# Antibody interface review: RTX toxin-activating lysine-acyltransferase

The target is an RTX toxin-activating lysine-acyltransferase from Saccharospirillaceae.

Target sequence: MNTDINSPLAPVPVPQNGQLNLFVALGIVTDLCINHGDYHQLSIEKLIARVLPALQAGQVHIVFDPQSRPLGFASWVLADDNLHAQLTQTPSLAVINNASSVNNMDASNQENQYLWFVDLITPFSSPLPMFHSLKERFAGFSDAWALAGNNTEAADQPRRIW

Starting Fv, numbered sequentially along each chain: VH: EVQLVQSGAEVKKPGESLRISCKGSGYTFTYSLIEWVRQMPGKGLEWMGDIALSRSYKNYSPSFQGHVTISADKSISTAYLQWSSLKASDTAMYYCARSSGGWGIGFEYWGQGTLVTVSS VL: DIVMTQTPLSLPVTPGEPASISCKSSQSLNDKSDIDQIITWYLQKPGQSPQLLIYWHSNLYSGVPDRFSGSGSGTDFTLKISRVEAEDVGVYYCQNHYGYTFTFGQGTKLEIK

In silico complex, binder last:
């Protein structure tokens, strides 16, 4: 169908200065999710509930190929000491949702911030270019963790990314 | 149940064209990456390339770039590996495998293989 | 490009004994903050297609017995079988995923003595 290899006729509008407004970012994230084996099964309500808060908080990283096609996205939270300890013991989305990212973001405890990736969606390629891009963006963090698995509400154990 | 069923064995002569197939079932085929792997007689595994089926995005191993073509027909849940002109050195077992985007789980499901024999 | 070297190439083992297979990368990406490669292990039993055993260095794939384990960092990675069983016979391959490409080791043939 419409591919970068087979068709130059599929332009996707982007803002002039390279910034994405919320609706463009939501469209890109939704397109990546509907092409993913697990996320495509989410109802519209569940998909929005999962991705919109991170988008509104600016806690989404979208990776593009050299032709400016979206390849994947990741979402993250910054955890304080308490949330990090809870996630290390029970790595689940429910723990993150109950803790509220707003409360974690308003803490004056910036020295003890732990980077946790929540979504990592790469439906069209290897995840390694995404990981490389994330490492560059988050170079100030010596460690990063993730909820393992593409579709888990909970993981058996936390996964250290770096 | 996830299955990848490959086309049957082929006996060909040098210079002939060939297209072999890999048909997926038991999952939504469109949301997969399909990997192609060569195993020459008595040798190990070699990755040839892949295709991300939802958008037909392709990656080739440098060793195979320009020597094979990877494609798919999503309407029949089938990926293809194709040669325009076979060589005797193309004699091998060819596997397709499914992988998924995200956490780097690797090649989870494999087809049964297609034996290609190229001889005069 | 990365070359993956496996040792030994042939590994005869007495049933019930441990086995260890080494896989070495030609380039080191060798600290925990370097996420440019992923190591995966496969078993190809006689006459069968390969099957996934271990992904991302040390994680057991679903349904794989816990007598299998993976470890390693930098250039050196190891697959261990704590107690070899007859069904473990076959050729073991490590795989390096780097960038958009994959490289397999040459394989280690595990046999029962």
């Amino acid at each position: 169908m419409n591919t970068d290899i087979n068709s130059p006729l599929a332009p996707v509008p982007v803002p002039q200065n390279g910034q994405l407004n919320l609706f463009v970012a939501l469209g890109i994230v939704t397109d990546l999710c509907i092409n993913h084996g697990d996320y495509h099964q989410l109802s519209i309500e569940k998909l929005i509930a999962r991705v919109l808060p991170a988008l509104q908080a600016g806690q989404v990283h979208i990776v593009f190929d050299p032709q400016s096609r979206p390849l994947g996205f990741a979402s993250w939270v910054l955890a304080d000491d308490n949330l990090h300890a809870q996630l290390t013991q029970t790595p689940s989305l429910a723990v993150i949702n109950n803790a509220s990212s707003v409360n974690n973001m308003d803490a004056s405890n910036q020295e003890n911030q732990y980077l946790w990736f929540v979504d990592l969606i790469t439906p069209f390629s290897s995840p390694l270019p995404m990981f490389h891009s994330l490492k560059e963006r988050f170079a100030g963090f010596s460690d990063a963790w993730a909820l393992a698995g593409n579709n888990t509400e909970a993981a058996d154990q936390p996964r250290r990314i770096w | 149940e996830v299955q990848l069923v490959q086309s049957g064995a082929e006996v060909k002569k040098p210079g002939e064209s060939l297209r072999i197939s890999c048909k997926g079932s038991g999952y939504t085929f469109t949301y997969s990456l399909i990997e192609w792997v060569r195993q020459m007689p008595g040798k190990g595994l070699e990755w040839m390339g892949d295709i991300a089926l939802s958008r037909s995005y392709k990656n080739y191993s440098p060793s195979f770039q320009g020597h094979v073509t990877i494609s798919a027909d999503k309407s029949i849940s089938t990926a293809y590996l194709q040669w325009s002109s076979l060589k005797a050195s193309d004699t091998a077992m060819y596997y397709c495998a499914r992988s998924s985007g995200g956490w780097g789980i690797g090649f989870e499901y494999w087809g049964q293989g297609t034996l290609v024999t190229v001889s005069s | 490009d990365i070359v993956m070297t496996q040792t030994p190439l042939s590994l005869p083992v007495t049933p019930g004994e441990p086995a260890s297979i080494s896989c070495k990368s030609s380039q080191s990406l060798n600290d925990k903050s370097d996420i440019d490669q992923i190591i995966t292990w496969y078993l190809q039993k006689p006459g069968q297609s390969p099957q996934l055993l271990i992904y991302w260095h040390s994680n057991l794939y679903s349904g794989v017995p816990d007598r299998f384990s993976g470890s390693g960092s930098g250039t050196d990675f190891t697959l261990k079988i704590s107690r070899v069983e007859a069904e473990d016979v076959g050729v073991y391959y490590c795989q390096n995923h780097y960038g958009y490409t994959f490289t397999f080791g040459q394989g280690t043939k595990l046999e029962i003595k």

Every structure and outcome here is computed by a predictive model, and no binding has been measured.

## Heavy CDR-H1 and its partners

The first mutant combines heavy Y31L, heavy Y57E and light W56V. Heavy Y31 lies against target I34, N35, H36, G37 and H40, heavy Y57 against target F124, and light W56 against target F131. The combination is predicted to weaken binding relative to the starting design, which remains the running best. No reliable pose emerges. Losing so much aromatic surface is a plausible cause, but no single substitution can be blamed.

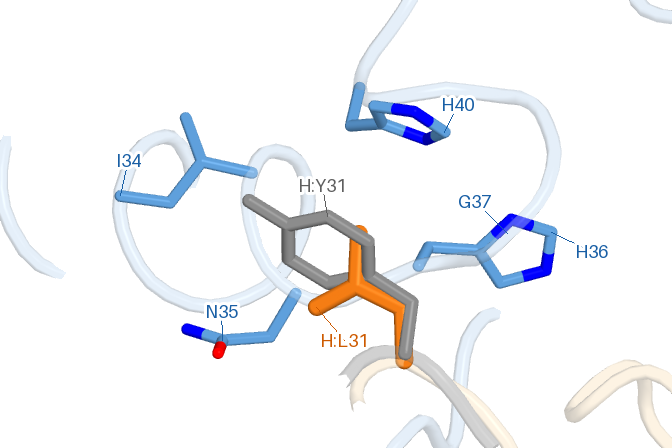
Heavy Y31L beside target I34, N35, H36, G37 and H40, with the old side chain gray, the new one orange and target residues blue. Throughout, dashed lines are the polar contacts of just the one model drawn; the text counts only contacts that most of the models share.

The next mutant pairs heavy Y31F, at the same patch, with heavy K58T and G102D. Heavy K58 has no consistent partner, while G102, in CDR-H3, hydrogen bonds through its backbone to target T122. This set is predicted to be advantageous and becomes the running best. Heavy F31 keeps the tyrosine's contacts except target I34, and T58 remains free. Heavy D102 hydrogen bonds to target H36 and T122, including the latter's backbone. Heavy W103 gains target R159 but loses its hydrogen bond to the target G149 backbone. The aspartate's polar contacts may explain the gain, though it is not tested alone.

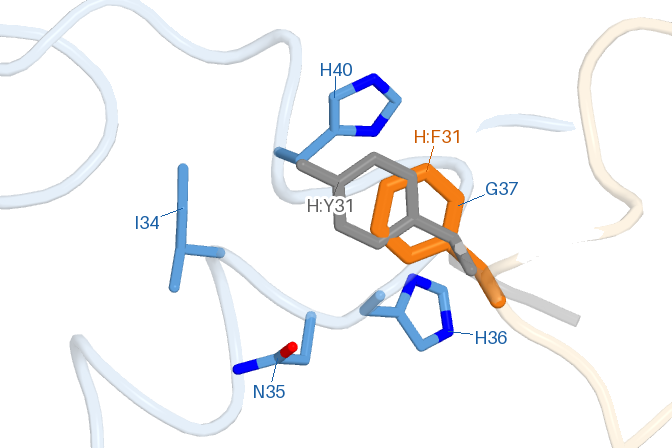
Heavy Y31F with target I34, N35, H36, G37 and H40.

## Around target D31 and F124

Heavy R55F is tried with light Y55K. Heavy R55, in CDR-H2, forms a salt bridge with target D31 and rests against target F124; light Y55 is a framework residue without a regular target contact. The pair is predicted to be severely damaging and is dropped. The model cannot place the antibody with confidence. Phenylalanine cannot pair with an aspartate, so the lost salt bridge is a likely cause, although the framework change may also matter.

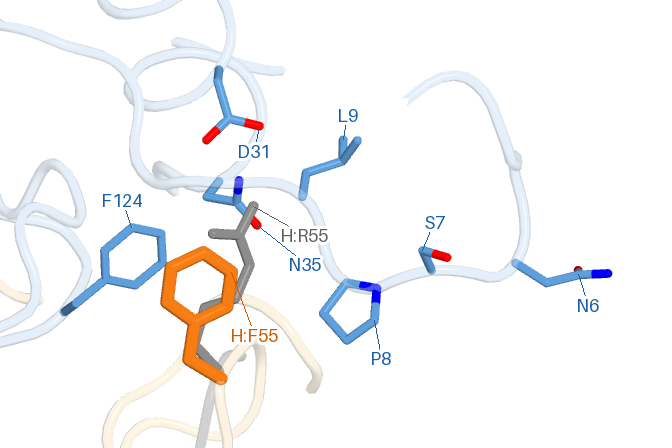
Heavy R55F with target residues including D31, N35 and F124.

Another mutant carries heavy R55Y and Y57F with light Y55T and Y100S. Besides the two position 55 residues, it replaces heavy Y57, now against target R69, L71 and F124, and light Y100, against target P129. Binding is predicted to weaken greatly, and the running best stands. Again the pose is unresolved. This is consistent with a need for the arginine, but both mutants that remove it also remove light Y55.

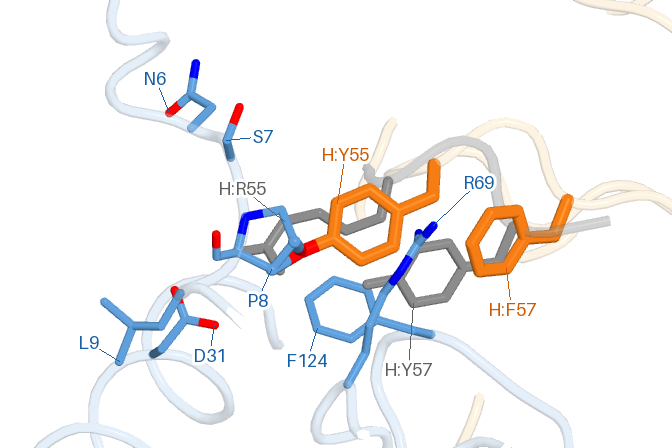
Heavy R55Y and Y57F with target residues including D31, R69 and F124.

Heavy L33M and light S62T alter a CDR-H1 leucine that touches target S125 and a CDR-L2 serine with no stable partner. They are predicted to be tolerated, with no real gain, and are not kept. Heavy M33 still meets target S125 and light T62 stays unengaged, suggesting that either hydrophobic side chain can serve at heavy 33.

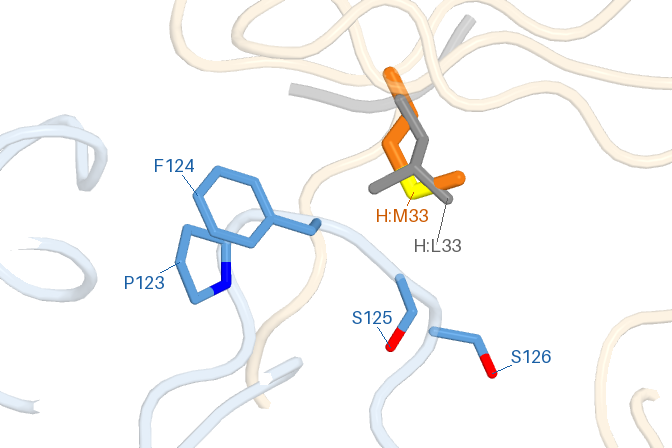
Heavy L33M with target P123, F124, S125 and S126.

## The heavy-chain loops and CDR-L1

Heavy Y57R and W103Y come together with light D34W and I35L. Heavy Y57 covers target R69, L71 and F124, and heavy W103 contacts target L120, A146, G149 and R159. In CDR-L1, light I35 meets target F131, H132 and K135, while D34 holds no lasting contact. The mutant is predicted to be strongly damaging and is set aside. With no dependable pose, the cause is uncertain. Arginine might be repelled by target R69, and tyrosine offers less surface than tryptophan.

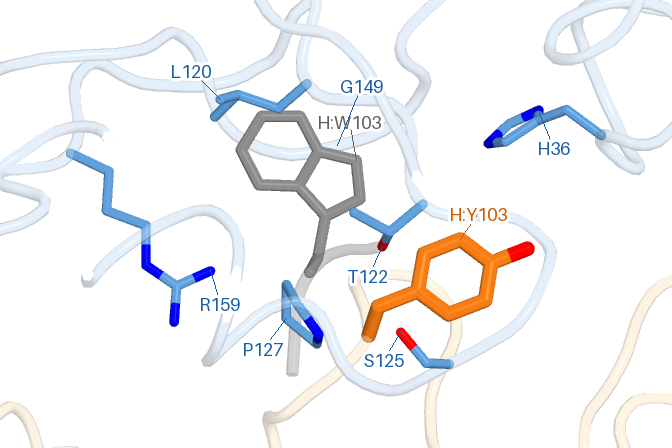
Heavy W103Y with target residues including L120, P127, G149 and R159.

Heavy F31M and A52Y change the ring lying on target N35, H36, G37 and H40 and the alanine beside target F124. Together they are predicted to weaken binding, so neither is retained. Heavy M31 only grazes target N35, H36 and G37. Heavy Y52 reaches target P123 as well as F124, and heavy S54 gains a hydrogen bond to target N35. However, heavy L33 loses target S125 and light H97 loses target L128. Methionine may cover the patch less well than a flat ring, or the bulky tyrosine may displace its neighbours.

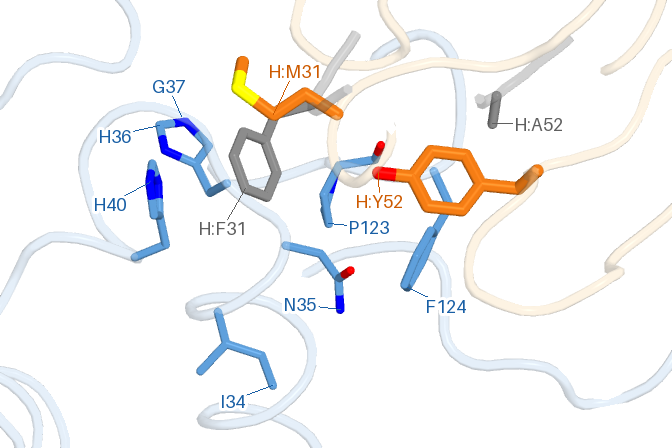
Heavy F31M and A52Y with target residues including N35, H36, P123 and F124.

Light D34E and Y98H replace the unengaged CDR-L1 aspartate and a CDR-L3 tyrosine that just brushes target L128. The prediction is that both are tolerated together, leaving the running best unchanged. Light E34 finds no partner and H98 brushes the same leucine, which fits the neutral result.

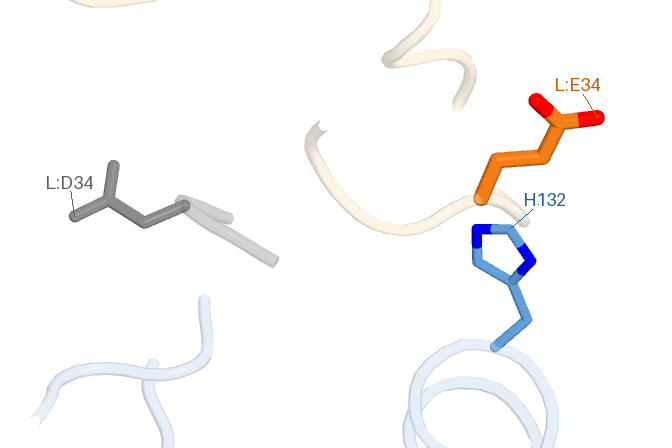
Light D34E near target H132, with the old binder overlaid on the new pose.

## Target R159 and the helix bearing H132

Heavy G101K is combined with light N59D. Heavy G101 sits at the fringe of target T122 and P127. Light N59 hydrogen bonds to target R159 in the starting design but has no consistent contact in the running best. This mutant is predicted to strengthen binding and is carried forward. Light D59 forms a salt bridge with target R159. Heavy K101 touches target P123 and hydrogen bonds through its backbone to target T122, and heavy W103 regains its bond to the target G149 backbone. Charge pairing is an appealing explanation, but either substitution could contribute.

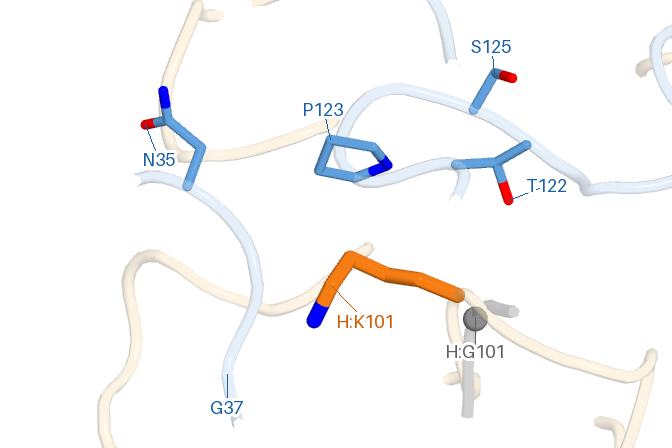
Heavy G101K with target residues including T122, P123 and S125.

Light D34I and G99L follow. Light D34 is still unpartnered, and the light G99 backbone hydrogen bonds to target S126. The pair is predicted to be advantageous and becomes the running best. Light I34 settles against target W162, which light I35 gives up. Light L99 keeps the backbone bond and adds contact with target P129 and H132. Heavy K101 loses target P123, and heavy W103 loses its bond to target G149. The added nonpolar packing probably outweighs these losses.

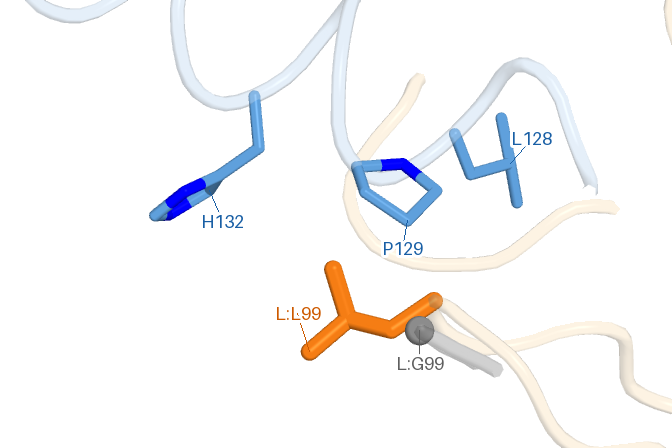
Light G99L with target L128, P129 and H132.

Heavy Y57M, light Y98F and light L99F are tested together. The old residues contact, respectively, target R69, L71 and F124; the edge of target L128; and target S126, P129 and H132. Binding is predicted to weaken sharply, and the mutant is discarded. The pose shifts: heavy M57 retains only target F124, light F99 only target H132, and light F98 still skims target L128. Light H97 loses its hydrogen bond to target S126, light I35 loses target I161, and heavy Y27 loses target H40. Phenylalanine may be too bulky at light 99, or methionine too narrow at heavy 57.

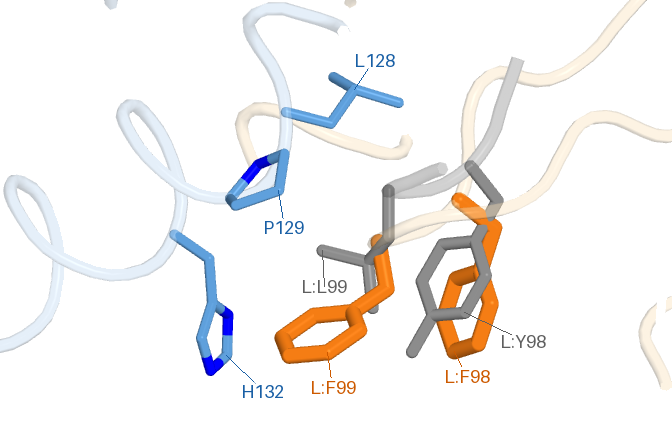
Light L99F and Y98F with target L128, P129 and H132.

## CDR-H1, CDR-H3 and the light-chain loops

Heavy Y27W, F31P and G104A affect a tyrosine against target H40, the phenylalanine on the target N35 to H40 patch, and a glycine marginally touching target P127. Predicted to be damaging, the set is not adopted. Heavy P31 keeps only target H36, and neither W27 nor A104 holds a contact. Proline probably covers too little of the patch and may also distort the loop.

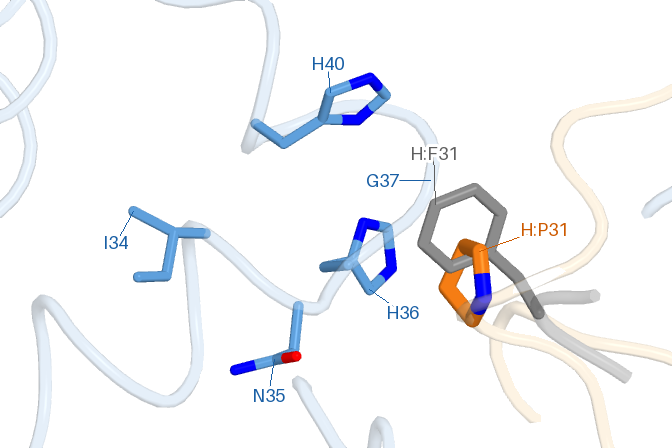
Heavy F31P with target I34, N35, H36, G37 and H40.

Heavy S100T and light Q37N are conservative changes to residues that do not regularly touch the target. They are predicted to be tolerated without benefit, and the running best stays. Neither new residue engages, which likely explains the small effect. Elsewhere heavy W103 picks up target G149 and light I35 picks up target H132, while heavy Y27 loses target H40.

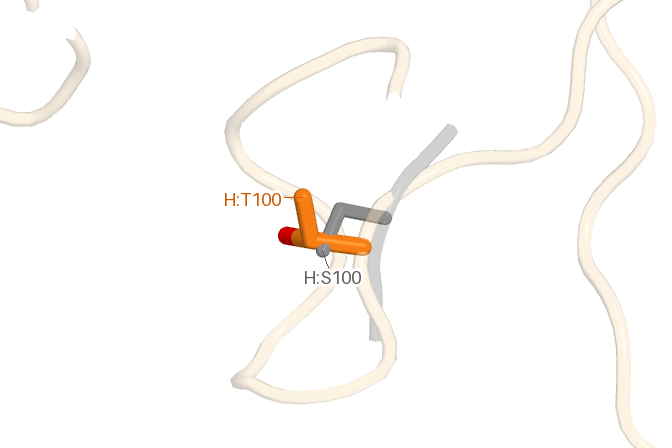
Heavy S100T, with no target residue near enough to draw.

Heavy F31L joins light W56D and D59W. Heavy F31 occupies its usual patch, light W56 lies against target F131 and R159, and light D59 pairs with that arginine. This mutant is predicted to weaken binding and is dropped. Light D56 takes over the salt bridge but does not reach target F131, and light W59 only skims target Q157. Heavy L31 misses target H36, heavy Y27 loses target H40, and heavy K101 regains target P123. The relocated salt bridge apparently cannot make up for the lost aromatic packing.

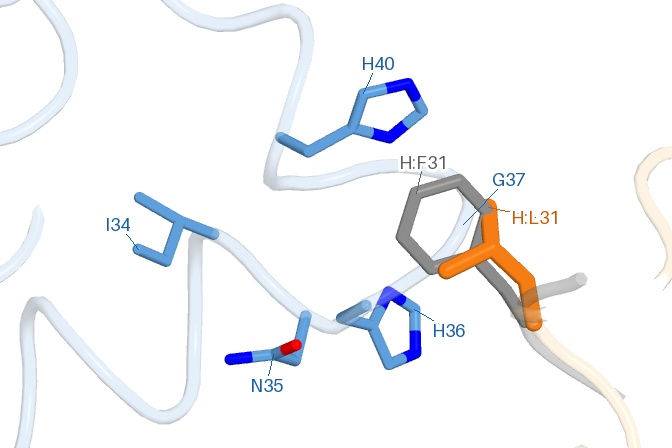
Heavy F31L with target I34, N35, H36, G37 and H40.

Heavy S56G and S99L are combined with light I39F and Y98H. Of the old residues, only light Y98 has even a glancing contact, with target L128. The mutant is predicted to strengthen binding and becomes the running best. Heavy L99 now rests on target S126, heavy G56 and light F39 remain unengaged, and light H98 still brushes target L128. Heavy I105 gains target P127 and light H97 gains packing with target S126. Light L99 loses target P129 and its backbone bond to target S126, and heavy Y27 loses target H40. Closer packing around target S126 and P127 may be responsible, though indirect effects on loop shape cannot be excluded.

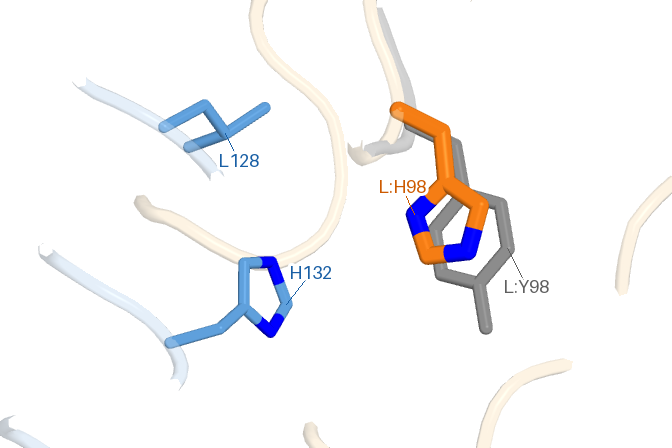
Light Y98H with target L128 and H132.

## The resulting design

That mutant is the overall best, with a confidently modelled interface and much stronger predicted binding than the start. It carries heavy Y31F, S56G, K58T, S99L, G101K and G102D, and light D34I, I39F, N59D, Y98H and G99L.

Final sequence: VH: EVQLVQSGAEVKKPGESLRISCKGSGYTFTFSLIEWVRQMPGKGLEWMGDIALSRGYTNYSPSFQGHVTISADKSISTAYLQWSSLKASDTAMYYCARLSKDWGIGFEYWGQGTLVTVSS VL: DIVMTQTPLSLPVTPGEPASISCKSSQSLNDKSIIDQIFTWYLQKPGQSPQLLIYWHSDLYSGVPDRFSGSGSGTDFTLKISRVEAEDVGVYYCQNHHLYTFTFGQGTKLEIK

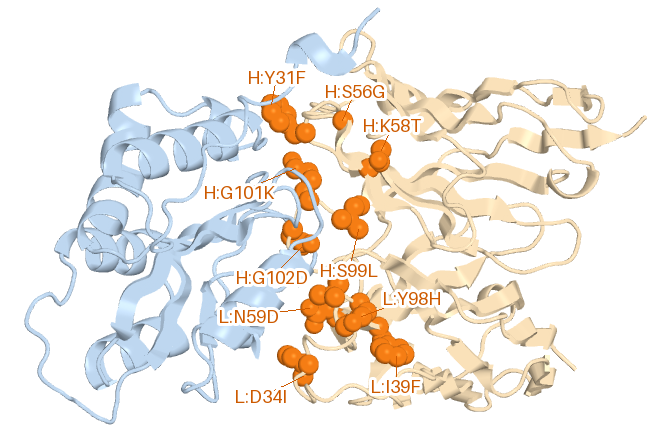
The final complex, with the target pale blue, the binder pale orange and side chains that differ from the start as orange spheres.

## What the predictions favor

The predictions favor broad nonpolar packing supported by salt bridges, from heavy R55 to target D31 and from light D59 to target R159. They favor aromatic rings at heavy 31 against the target N35 to H40 patch, at heavy 57 against target R69, L71 and F124, and at light 100 against target L71 and P129. Tryptophans at heavy 103 and light 56 both cover target F131 and R159.

Aliphatic side chains suit the target's F124 to H132 stretch, at heavy 33, 99 and 105 and light 38 and 99, with light H97 hydrogen bonding to target S126. Isoleucine at light 34 meets target W162, and at light 35 it meets target F131, K135 and I161. Heavy K101 and D102 arrive in favorable mutants but are not among the final contacts, so their roles are less certain.

The predictions argue against nonaromatic residues at heavy 31 or 57, replacing heavy R55 or either tryptophan, and phenylalanine at light 99. Conservative changes at unengaged positions offer little by themselves. Every mutant combines substitutions, so each preference at a single position remains an inference.